Reading the interface between a minibinder and flagellar FliJ

The starting design is a helical minibinder of 89 residues that rests its first, third and fourth helices against the flagellar FliJ protein of a Myxococcales bacterium. All structures and binding effects here are model predictions, and experiments might show something different.

Target sequence: MKRFRFRLSALLQVKTRNRQEAEQAFAACQRELLAGLDALGRLDERLQKGFTVHDPQMQRTEEAYLGRLRVQRQDQAQKVAQLQKQLQQASGAMMQAKREEESVLSLRDKAQEQWRRDALKEAQSTLDDMGYRAGI

Starting binder sequence: SEEEDEEEVAEEIKELAKEVKKEAKKEAKKGDEDGEKPSPAAQFGDELADSLNVDKGAKGAGKAFDKALAKLSDKAKSKILSFLADYFQ

Modelled complex:
Amino acid sequence: MKRFRFRLSALLQVKTRNRQEAEQAFAACQRELLAGLDALGRLDERLQKGFTVHDPQMQRTEEAYLGRLRVQRQDQAQKVAQLQKQLQQASGAMMQAKREEESVLSLRDKAQEQWRRDALKEAQSTLDDMGYRAGI
Amino acid sequence: SEEEDEEEVAEEIKELAKEVKKEAKKEAKKGDEDGEKPSPAAQFGDELADSLNVDKGAKGAGKAFDKALAKLSDKAKSKILSFLADYFQ
């Protein structure tokens, strides 16, 4: 008796691995974006606190510090924007990998169902033949 | 490894393309198909073979399969599925 054998099993294995890798890449992008947003939030808090100074020399030092923080915040915001773009790309890659795997899984499921139907028909035909040969 | 897996995939798809073309020739001999246009099985087999030649090595074989499958109508997919059921036995 034959068992169902899916002759595209190596293809399916690769598609499953690709989907898993794409999911892992997406999760890594999510972690990076969350970390980037946390860093941006910390810079916003430091800018909000600022300094209050009446001494002109202390005011110049404070202004230089805040100027550097604003540059850092601008740079961090650009990094967050790039991470958001990377996340969208990783999401698209993950969805594509899922579709590719599902296509092959669907073929396997349909082929397996057809195999079951053919096996049932062959078993019924064998029983009919045995009844005919036994001198119906 | 990934390289060994891709080689196995390429071999699977090569054998599939060969068997699909063989089945398409059998159907043409029976006269069950209209001879004025290629059968869906012949188109699928040709697309797989052409894609394997263009996408050198095993790396492109999985993409070739996806591309060839996407070009088929639902009716053509059903016919190829029937062939695949026999191929998988």

On binder helix 1, Glu12 hydrogen bonds to the backbone of target Ser9, Ala10 and Leu11, while binder Asp5 forms a salt bridge with target Arg17. Helix 3 sets Phe65 against target Leu8 and Leu11 and pairs Asp66 with target Lys15. Helix 4 and the binder's tail meet both the target loop from Phe4 to Leu8 and the helical stretch from Lys110 to Asp118. Each candidate makes its swaps in the best binder so far, called the template.

Carrying Gly62 to Ile and Phe88 to Leu, the binder is predicted to bind far better than the starting design. On helix 3, Ile62 rests against target Leu11, which glycine only grazes. On helix 4, Leu88 gives up the ring's contacts with target Phe4 and Ala111, keeps Phe6 and Leu8, and gains a hydrogen bond between its backbone and that of target Arg7. Added nonpolar packing and a closer fit to the loop could both contribute. This candidate becomes the template.

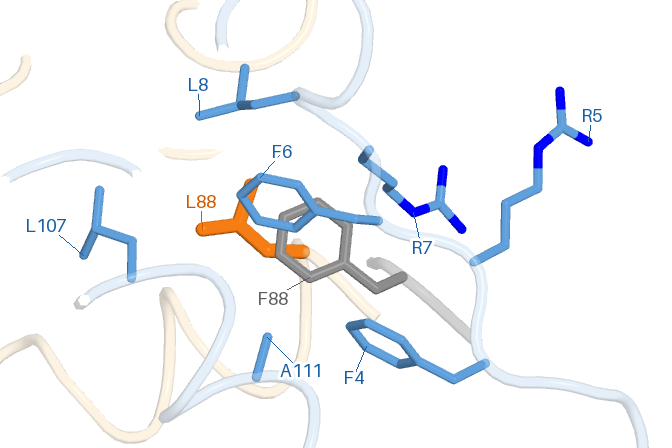
Phe88 to Leu, with the old side chain in gray, the new one in orange, and target residues including Phe6, Arg7 and Leu8 in blue. The close-ups each come from a single predicted structure, whose polar contacts are dashed; the text follows the consensus of the predictions, so the two can differ.

Between the template and a candidate with Asp66 to Tyr and Ala85 to His, the better predicted binder is the template, by far. In the template, Asp66 pairs with target Lys15, and Ala85 on helix 4 touches target Lys110 and Gln114. The candidate cannot be placed reliably, so its contacts are unknown, but tyrosine lacks the charge for that salt bridge.

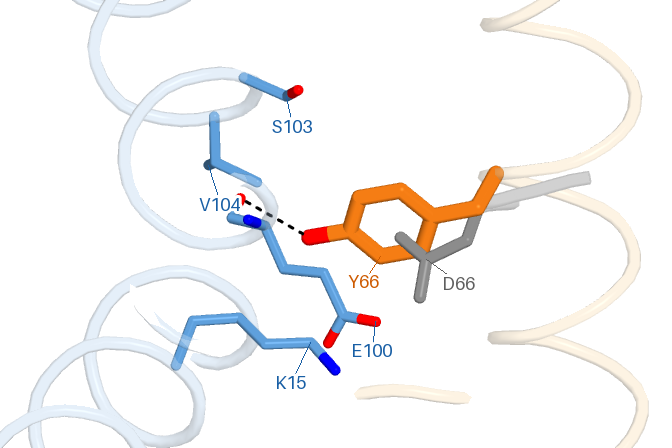
Asp66 to Tyr, with target Lys15, Glu100, Ser103 and Val104.

As for Glu2 to Met with Asp66 to Phe, the binder ends up binding far worse in the model, with no dependable placement. Glu2, at the start of helix 1, only brushes target Arg17, so removing the acid opposite target Lys15 seems the likelier cause.

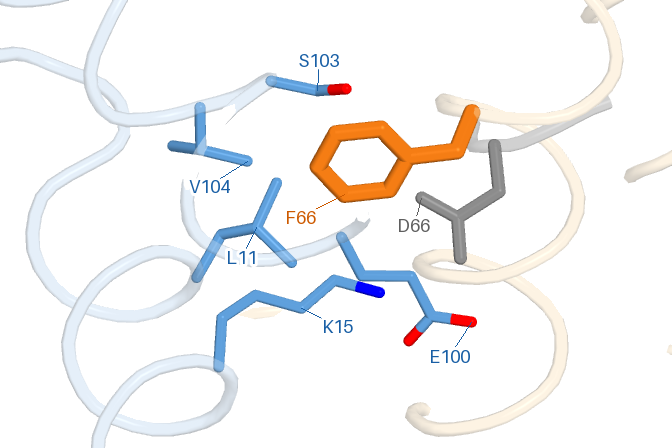
Asp66 to Phe, laid onto the template's pose near target Leu11, Lys15 and Glu100.

Glu8 to Asp with Val9 to Glu, compared with the template, produces far looser predicted binding. Both original helix 1 residues touch target Ala10, and the valine also meets target Leu11. No trustworthy arrangement emerges. A charge against this nonpolar patch is plausibly costly, though shortening binder residue 8 may matter too.

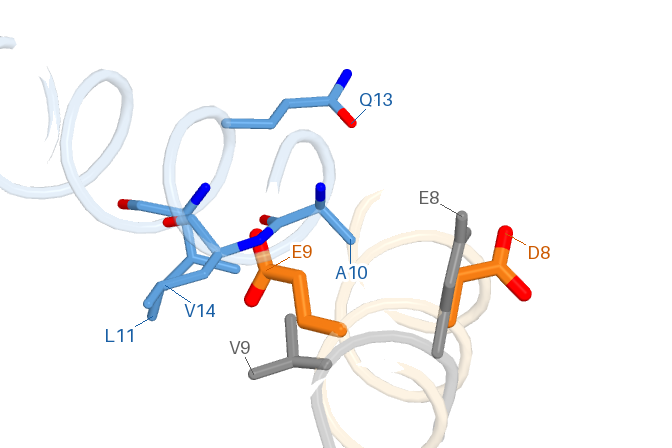
Val9 to Glu and Glu8 to Asp, laid onto the template's pose by target Ala10, Leu11, Gln13 and Val14.

According to the structural model, Val9 to Ile with Asp66 to Leu greatly decreases binding. The binder's position becomes uncertain. Isoleucine adds bulk where valine meets target Ala10 and Leu11, while leucine resembles aspartate in shape but offers target Lys15 no charge. Either could be responsible.

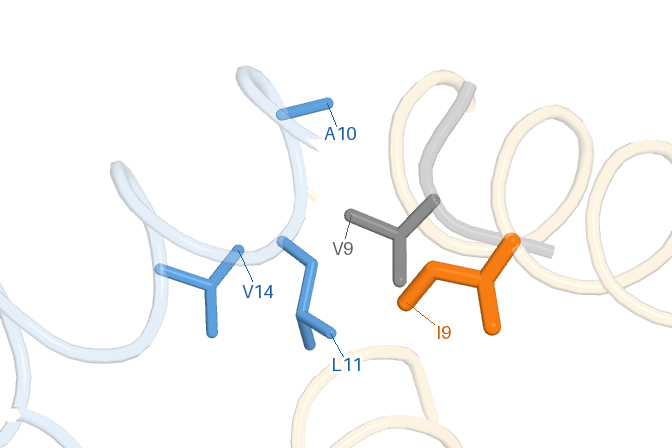
Val9 to Ile, laid onto the template's pose beside target Ala10, Leu11 and Val14.

Carrying Val9 to Ile and Gln89 to Tyr, the binder is expected to bind far worse than the template, and again it cannot be placed with confidence. The terminal Gln89 lies against target Phe4 and Trp115 and hydrogen bonds with target Arg7, Trp115 and Asp118. A ring might disturb that network, but Ile9 is also suspect, having now appeared with different partners in large losses.

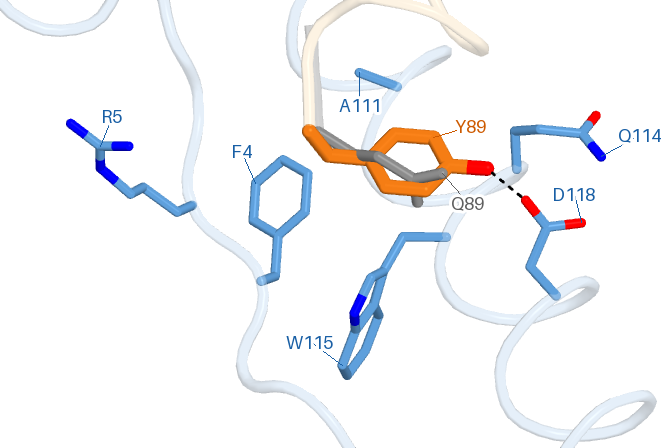
Gln89 to Tyr, with target residues including Phe4, Trp115 and Asp118.

Of the template and a candidate with Leu81 to Lys and Tyr87 to His, neither is clearly the better predicted binder. On helix 4, Lys81 trades leucine's contact with target Lys110 for contacts with Ser106 and Leu107, including a hydrogen bond to the serine. His87 stops packing against target Arg7 but keeps its backbone hydrogen bond there, which needs no particular side chain. Gains and losses appear to balance, and the template stays.

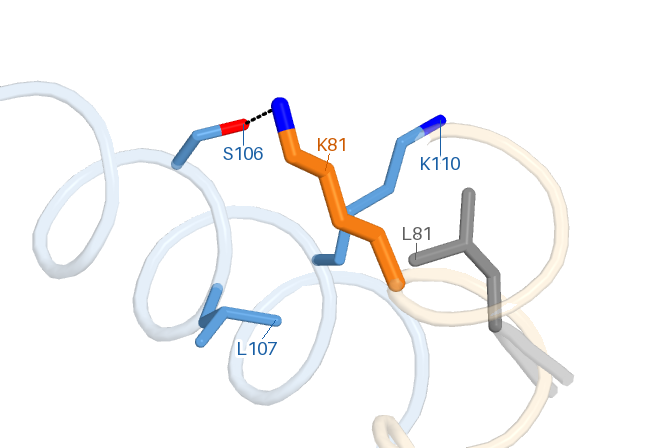
Leu81 to Lys, with target Ser106, Leu107 and Lys110.

As for Glu12 to Phe with Tyr87 to Phe, predicted binding ends up far worse, and no reliable complex forms in the model. Binder Glu12 meets the backbone of target Ser9 to Leu11 at the start of a helix, where exposed amide groups welcome a carboxylate. Phenylalanine cannot replace those hydrogen bonds. That probably matters more than losing the hydroxyl of binder Tyr87 beside target Arg7.

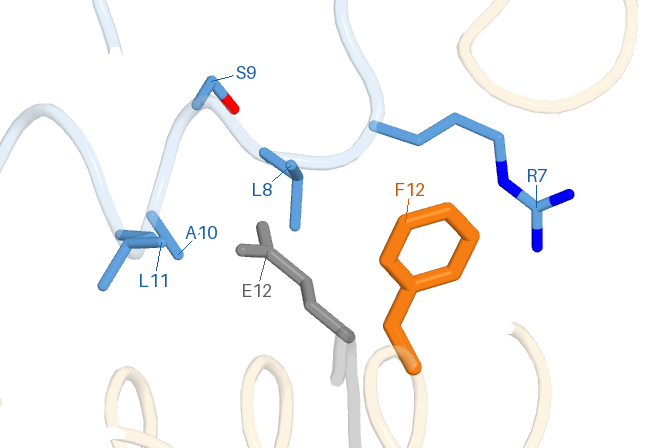
Glu12 to Phe, with target Arg7 through Leu11.

Glu12 to Trp with Tyr87 to Asp produces much looser computed binding than the template. The new contacts are too uncertain to read. Tryptophan removes the carboxylate that caps the target helix, while aspartate removes the ring lying against target Arg7. Any attraction between the new acid and that arginine evidently fails to compensate.

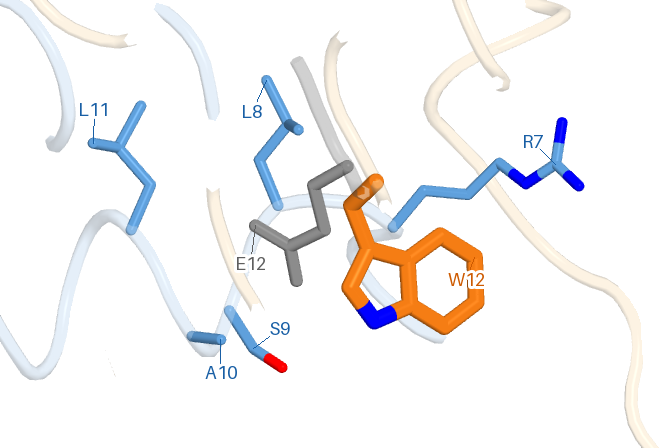
Glu12 to Trp, with target Arg7 through Leu11.

According to the model, Ala85 to His with Tyr87 to Trp leaves binding essentially unaffected. His85 still touches target Gln114, though no longer Lys110. Trp87 preserves the contacts with target Arg7 and reaches target Leu8, which binder Phe65 gives up. The template stays, and the tolerance of His85 here points toward Tyr66 as the problem in their earlier pairing.

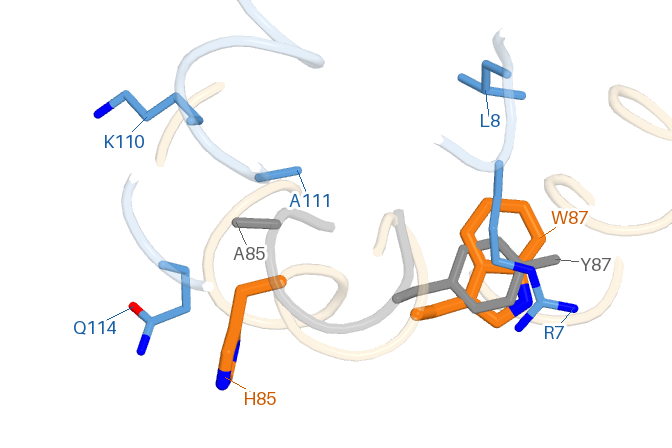
Tyr87 to Trp and Ala85 to His, with target residues including Arg7, Leu8 and Gln114.

Carrying Asp5 to Glu and Asp86 to Arg, the binder is predicted to bind better than the template. The longer Glu5 keeps the salt bridge to target Arg17 and also lies along target Gln13 and Val14. On helix 4, Arg86 only skims target Gln114, but it replaces an acid close to target Asp118. Extra reach, relief of repulsion or both may explain the gain. Both swaps join the template.

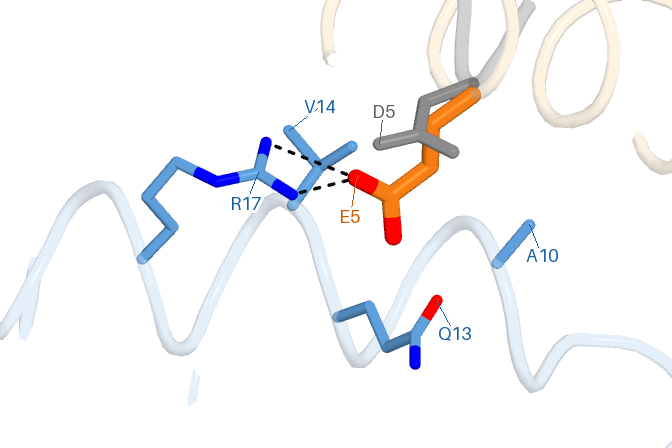
Asp5 to Glu, with target Ala10, Gln13, Val14 and Arg17.

Between this template and a candidate with Val9 to Ala and Leu81 to Tyr, the better predicted binder is the candidate. Neither position changes partners: Ala9 meets target Ala10 and Leu11, and Tyr81 meets target Leu107 and Lys110. Elsewhere, binder Ile13 now reaches target Leu11, and binder Leu88 reaches target Leu107. A smaller residue 9 may let the surfaces settle together, which would fit the losses with isoleucine and glutamate, but tyrosine's share cannot be separated. Both swaps are carried forward.

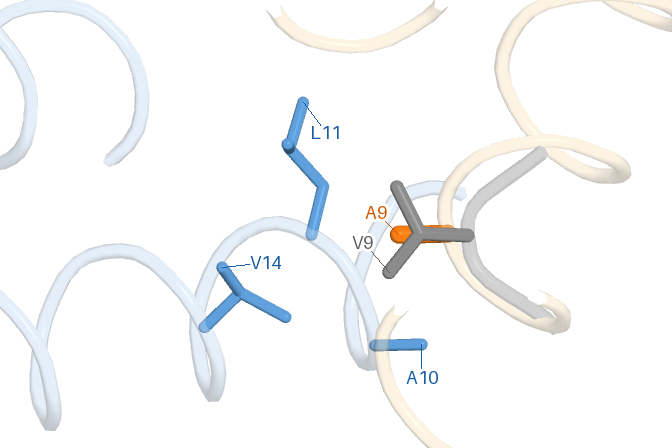
Val9 to Ala, with target Ala10, Leu11 and Val14.

As for Glu2 to Trp with Glu12 to Tyr, the binder ends up binding worse in the prediction. Trp2 lies against target Arg17 and Glu21 but forfeits the salt bridge that Glu2 makes to that arginine in this template. Tyr12 loses the hydrogen bonds to the target backbone and hardly reaches target Arg7 and Leu8. Once more, an aromatic residue at 12 accompanies a loss, suggesting that the helix cap matters.

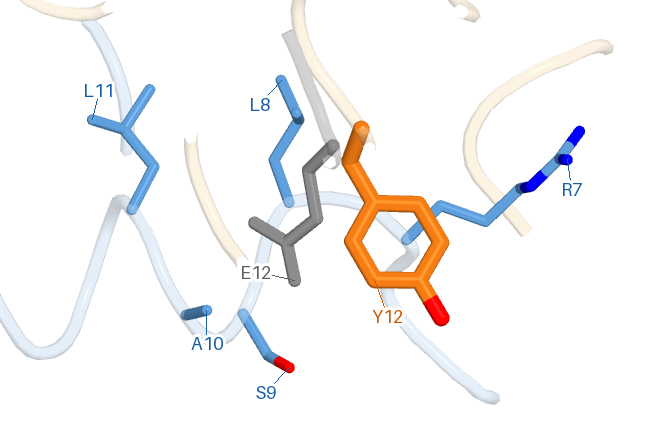
Glu12 to Tyr, with target Arg7 through Leu11.

Asp66 to Lys with Tyr81 to Leu, compared with the template, produces looser modelled binding. Neither new residue holds a lasting contact, so the bridge to target Lys15 and tyrosine's packing on target Leu107 and Lys110 disappear. Binder Ile62 and Phe65 also leave target Leu11, while binder Leu48, Ser51 and Asn53 pick up contacts. Repulsion between the new lysine and target Lys15 may be displacing helix 3.

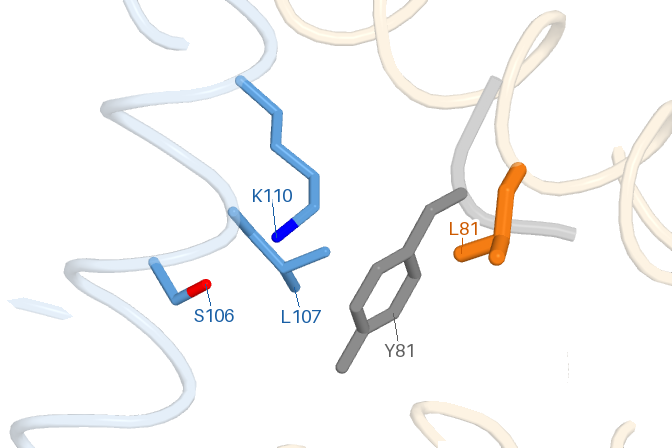
Tyr81 to Leu, with target Ser106, Leu107 and Lys110.

According to the structural model, Glu5 to Leu with Asn53 to Lys leaves binding about the same. Leu5 loses the salt bridge to target Arg17, keeps target Gln13 and adds Ala10 and Val14, so nonpolar packing may substitute for the charge pair. Binder residue 53, on helix 2, has no persistent contact in either form. Neither swap is kept.

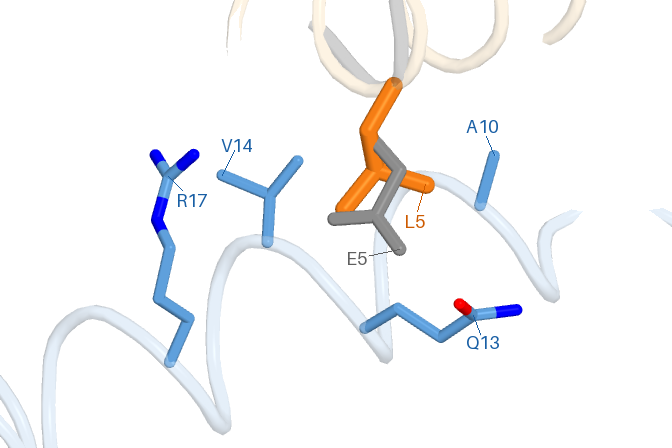
Glu5 to Leu, with target Ala10, Gln13, Val14 and Arg17.

Carrying Glu19 to Asp and Arg86 to Lys, the binder is expected to bind like the template, which stays. Asp19 on helix 1 gains a salt bridge to target Arg7, but binder Tyr87 loses its packing on that arginine and binder Gln89 its hydrogen bond to it. Residue 86 of the binder remains without a steady partner. The new bridge may simply offset what is lost.

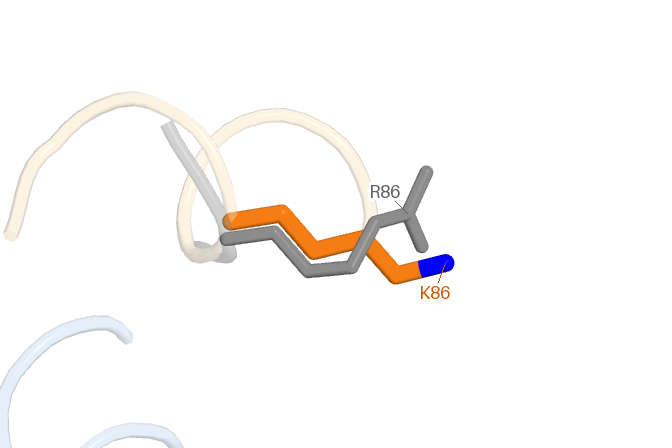
Arg86 to Lys, with no target residue near enough to be drawn.

Of the template and a candidate with Glu5 to Leu and Gly45 to Ala, neither is predicted to bind appreciably better. Leu5 again exchanges the bridge to target Arg17 for packing across target Ala10, Gln13 and Val14. Binder residue 45, on helix 2, holds no stable contact before or after. The template stays, and the repeat supports an even trade at position 5.

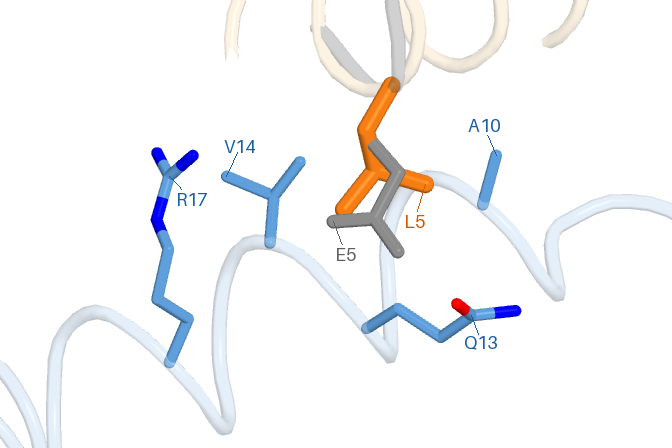
Glu5 to Leu, beside target Ala10, Gln13, Val14 and Arg17.

As for Tyr81 to Ala with Tyr87 to Lys, predicted binding ends up about as good as before. Ala81 touches target Lys110 and Ala111 but not Leu107. Lys87 lets go of target Arg7, and binder Leu88 loses its backbone bond there along with its contact to target Phe6. Perhaps in compensation, binder Glu19 pairs with target Arg7 and binder Leu69 meets target Ser103 and Leu107. The template is unchanged.

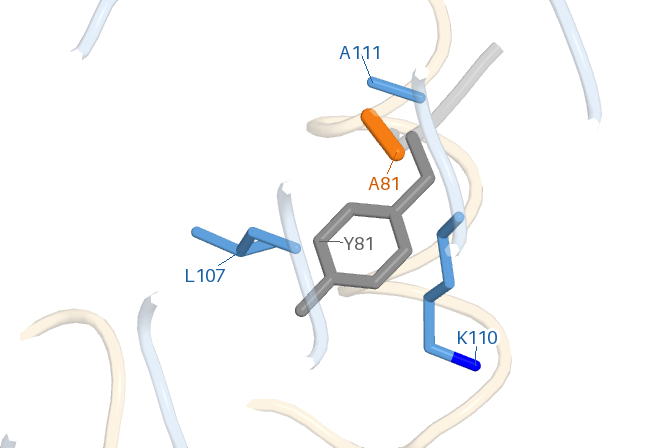
Tyr81 to Ala, with the old binder laid onto the new pose near target Leu107, Lys110 and Ala111.

The best design overall carries Asp5 to Glu, Val9 to Ala, Gly62 to Ile, Leu81 to Tyr, Asp86 to Arg and Phe88 to Leu. It is predicted to bind far better than the start, with a confidently modelled interface.

Final binder sequence: SEEEEEEEAAEEIKELAKEVKKEAKKEAKKGDEDGEKPSPAAQFGDELADSLNVDKGAKGAIKAFDKALAKLSDKAKSKIYSFLARYLQ

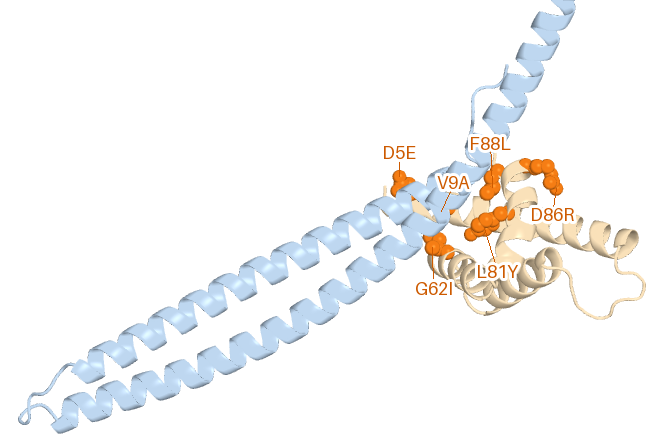
The whole final complex, with the target in pale blue, the binder in pale orange and side chains that differ from the start as orange spheres.

The predictions favor a binder that covers target Leu8, Ala10, Leu11 and Leu107 with well-fitted nonpolar groups. That means a small residue at binder position 9, isoleucines at 13 and 62, phenylalanine at 65, and leucines at 84 and 88. They also favor keeping binder Glu12 on the start of the target helix, Asp66 opposite target Lys15, and probably Gln89 by target Trp115 and Asp118. Because the swaps come in pairs, these individual preferences are inferences.

There is more freedom at the edges. Binder position 5 accepts glutamate or leucine, 81 and 87 tolerate varied side chains, and 86 does similarly with arginine or lysine. What the predictions suggest avoiding is an aromatic residue at 12, loss of the acid at 66, added bulk or charge at 9, and possibly an acid at 86 facing target Asp118.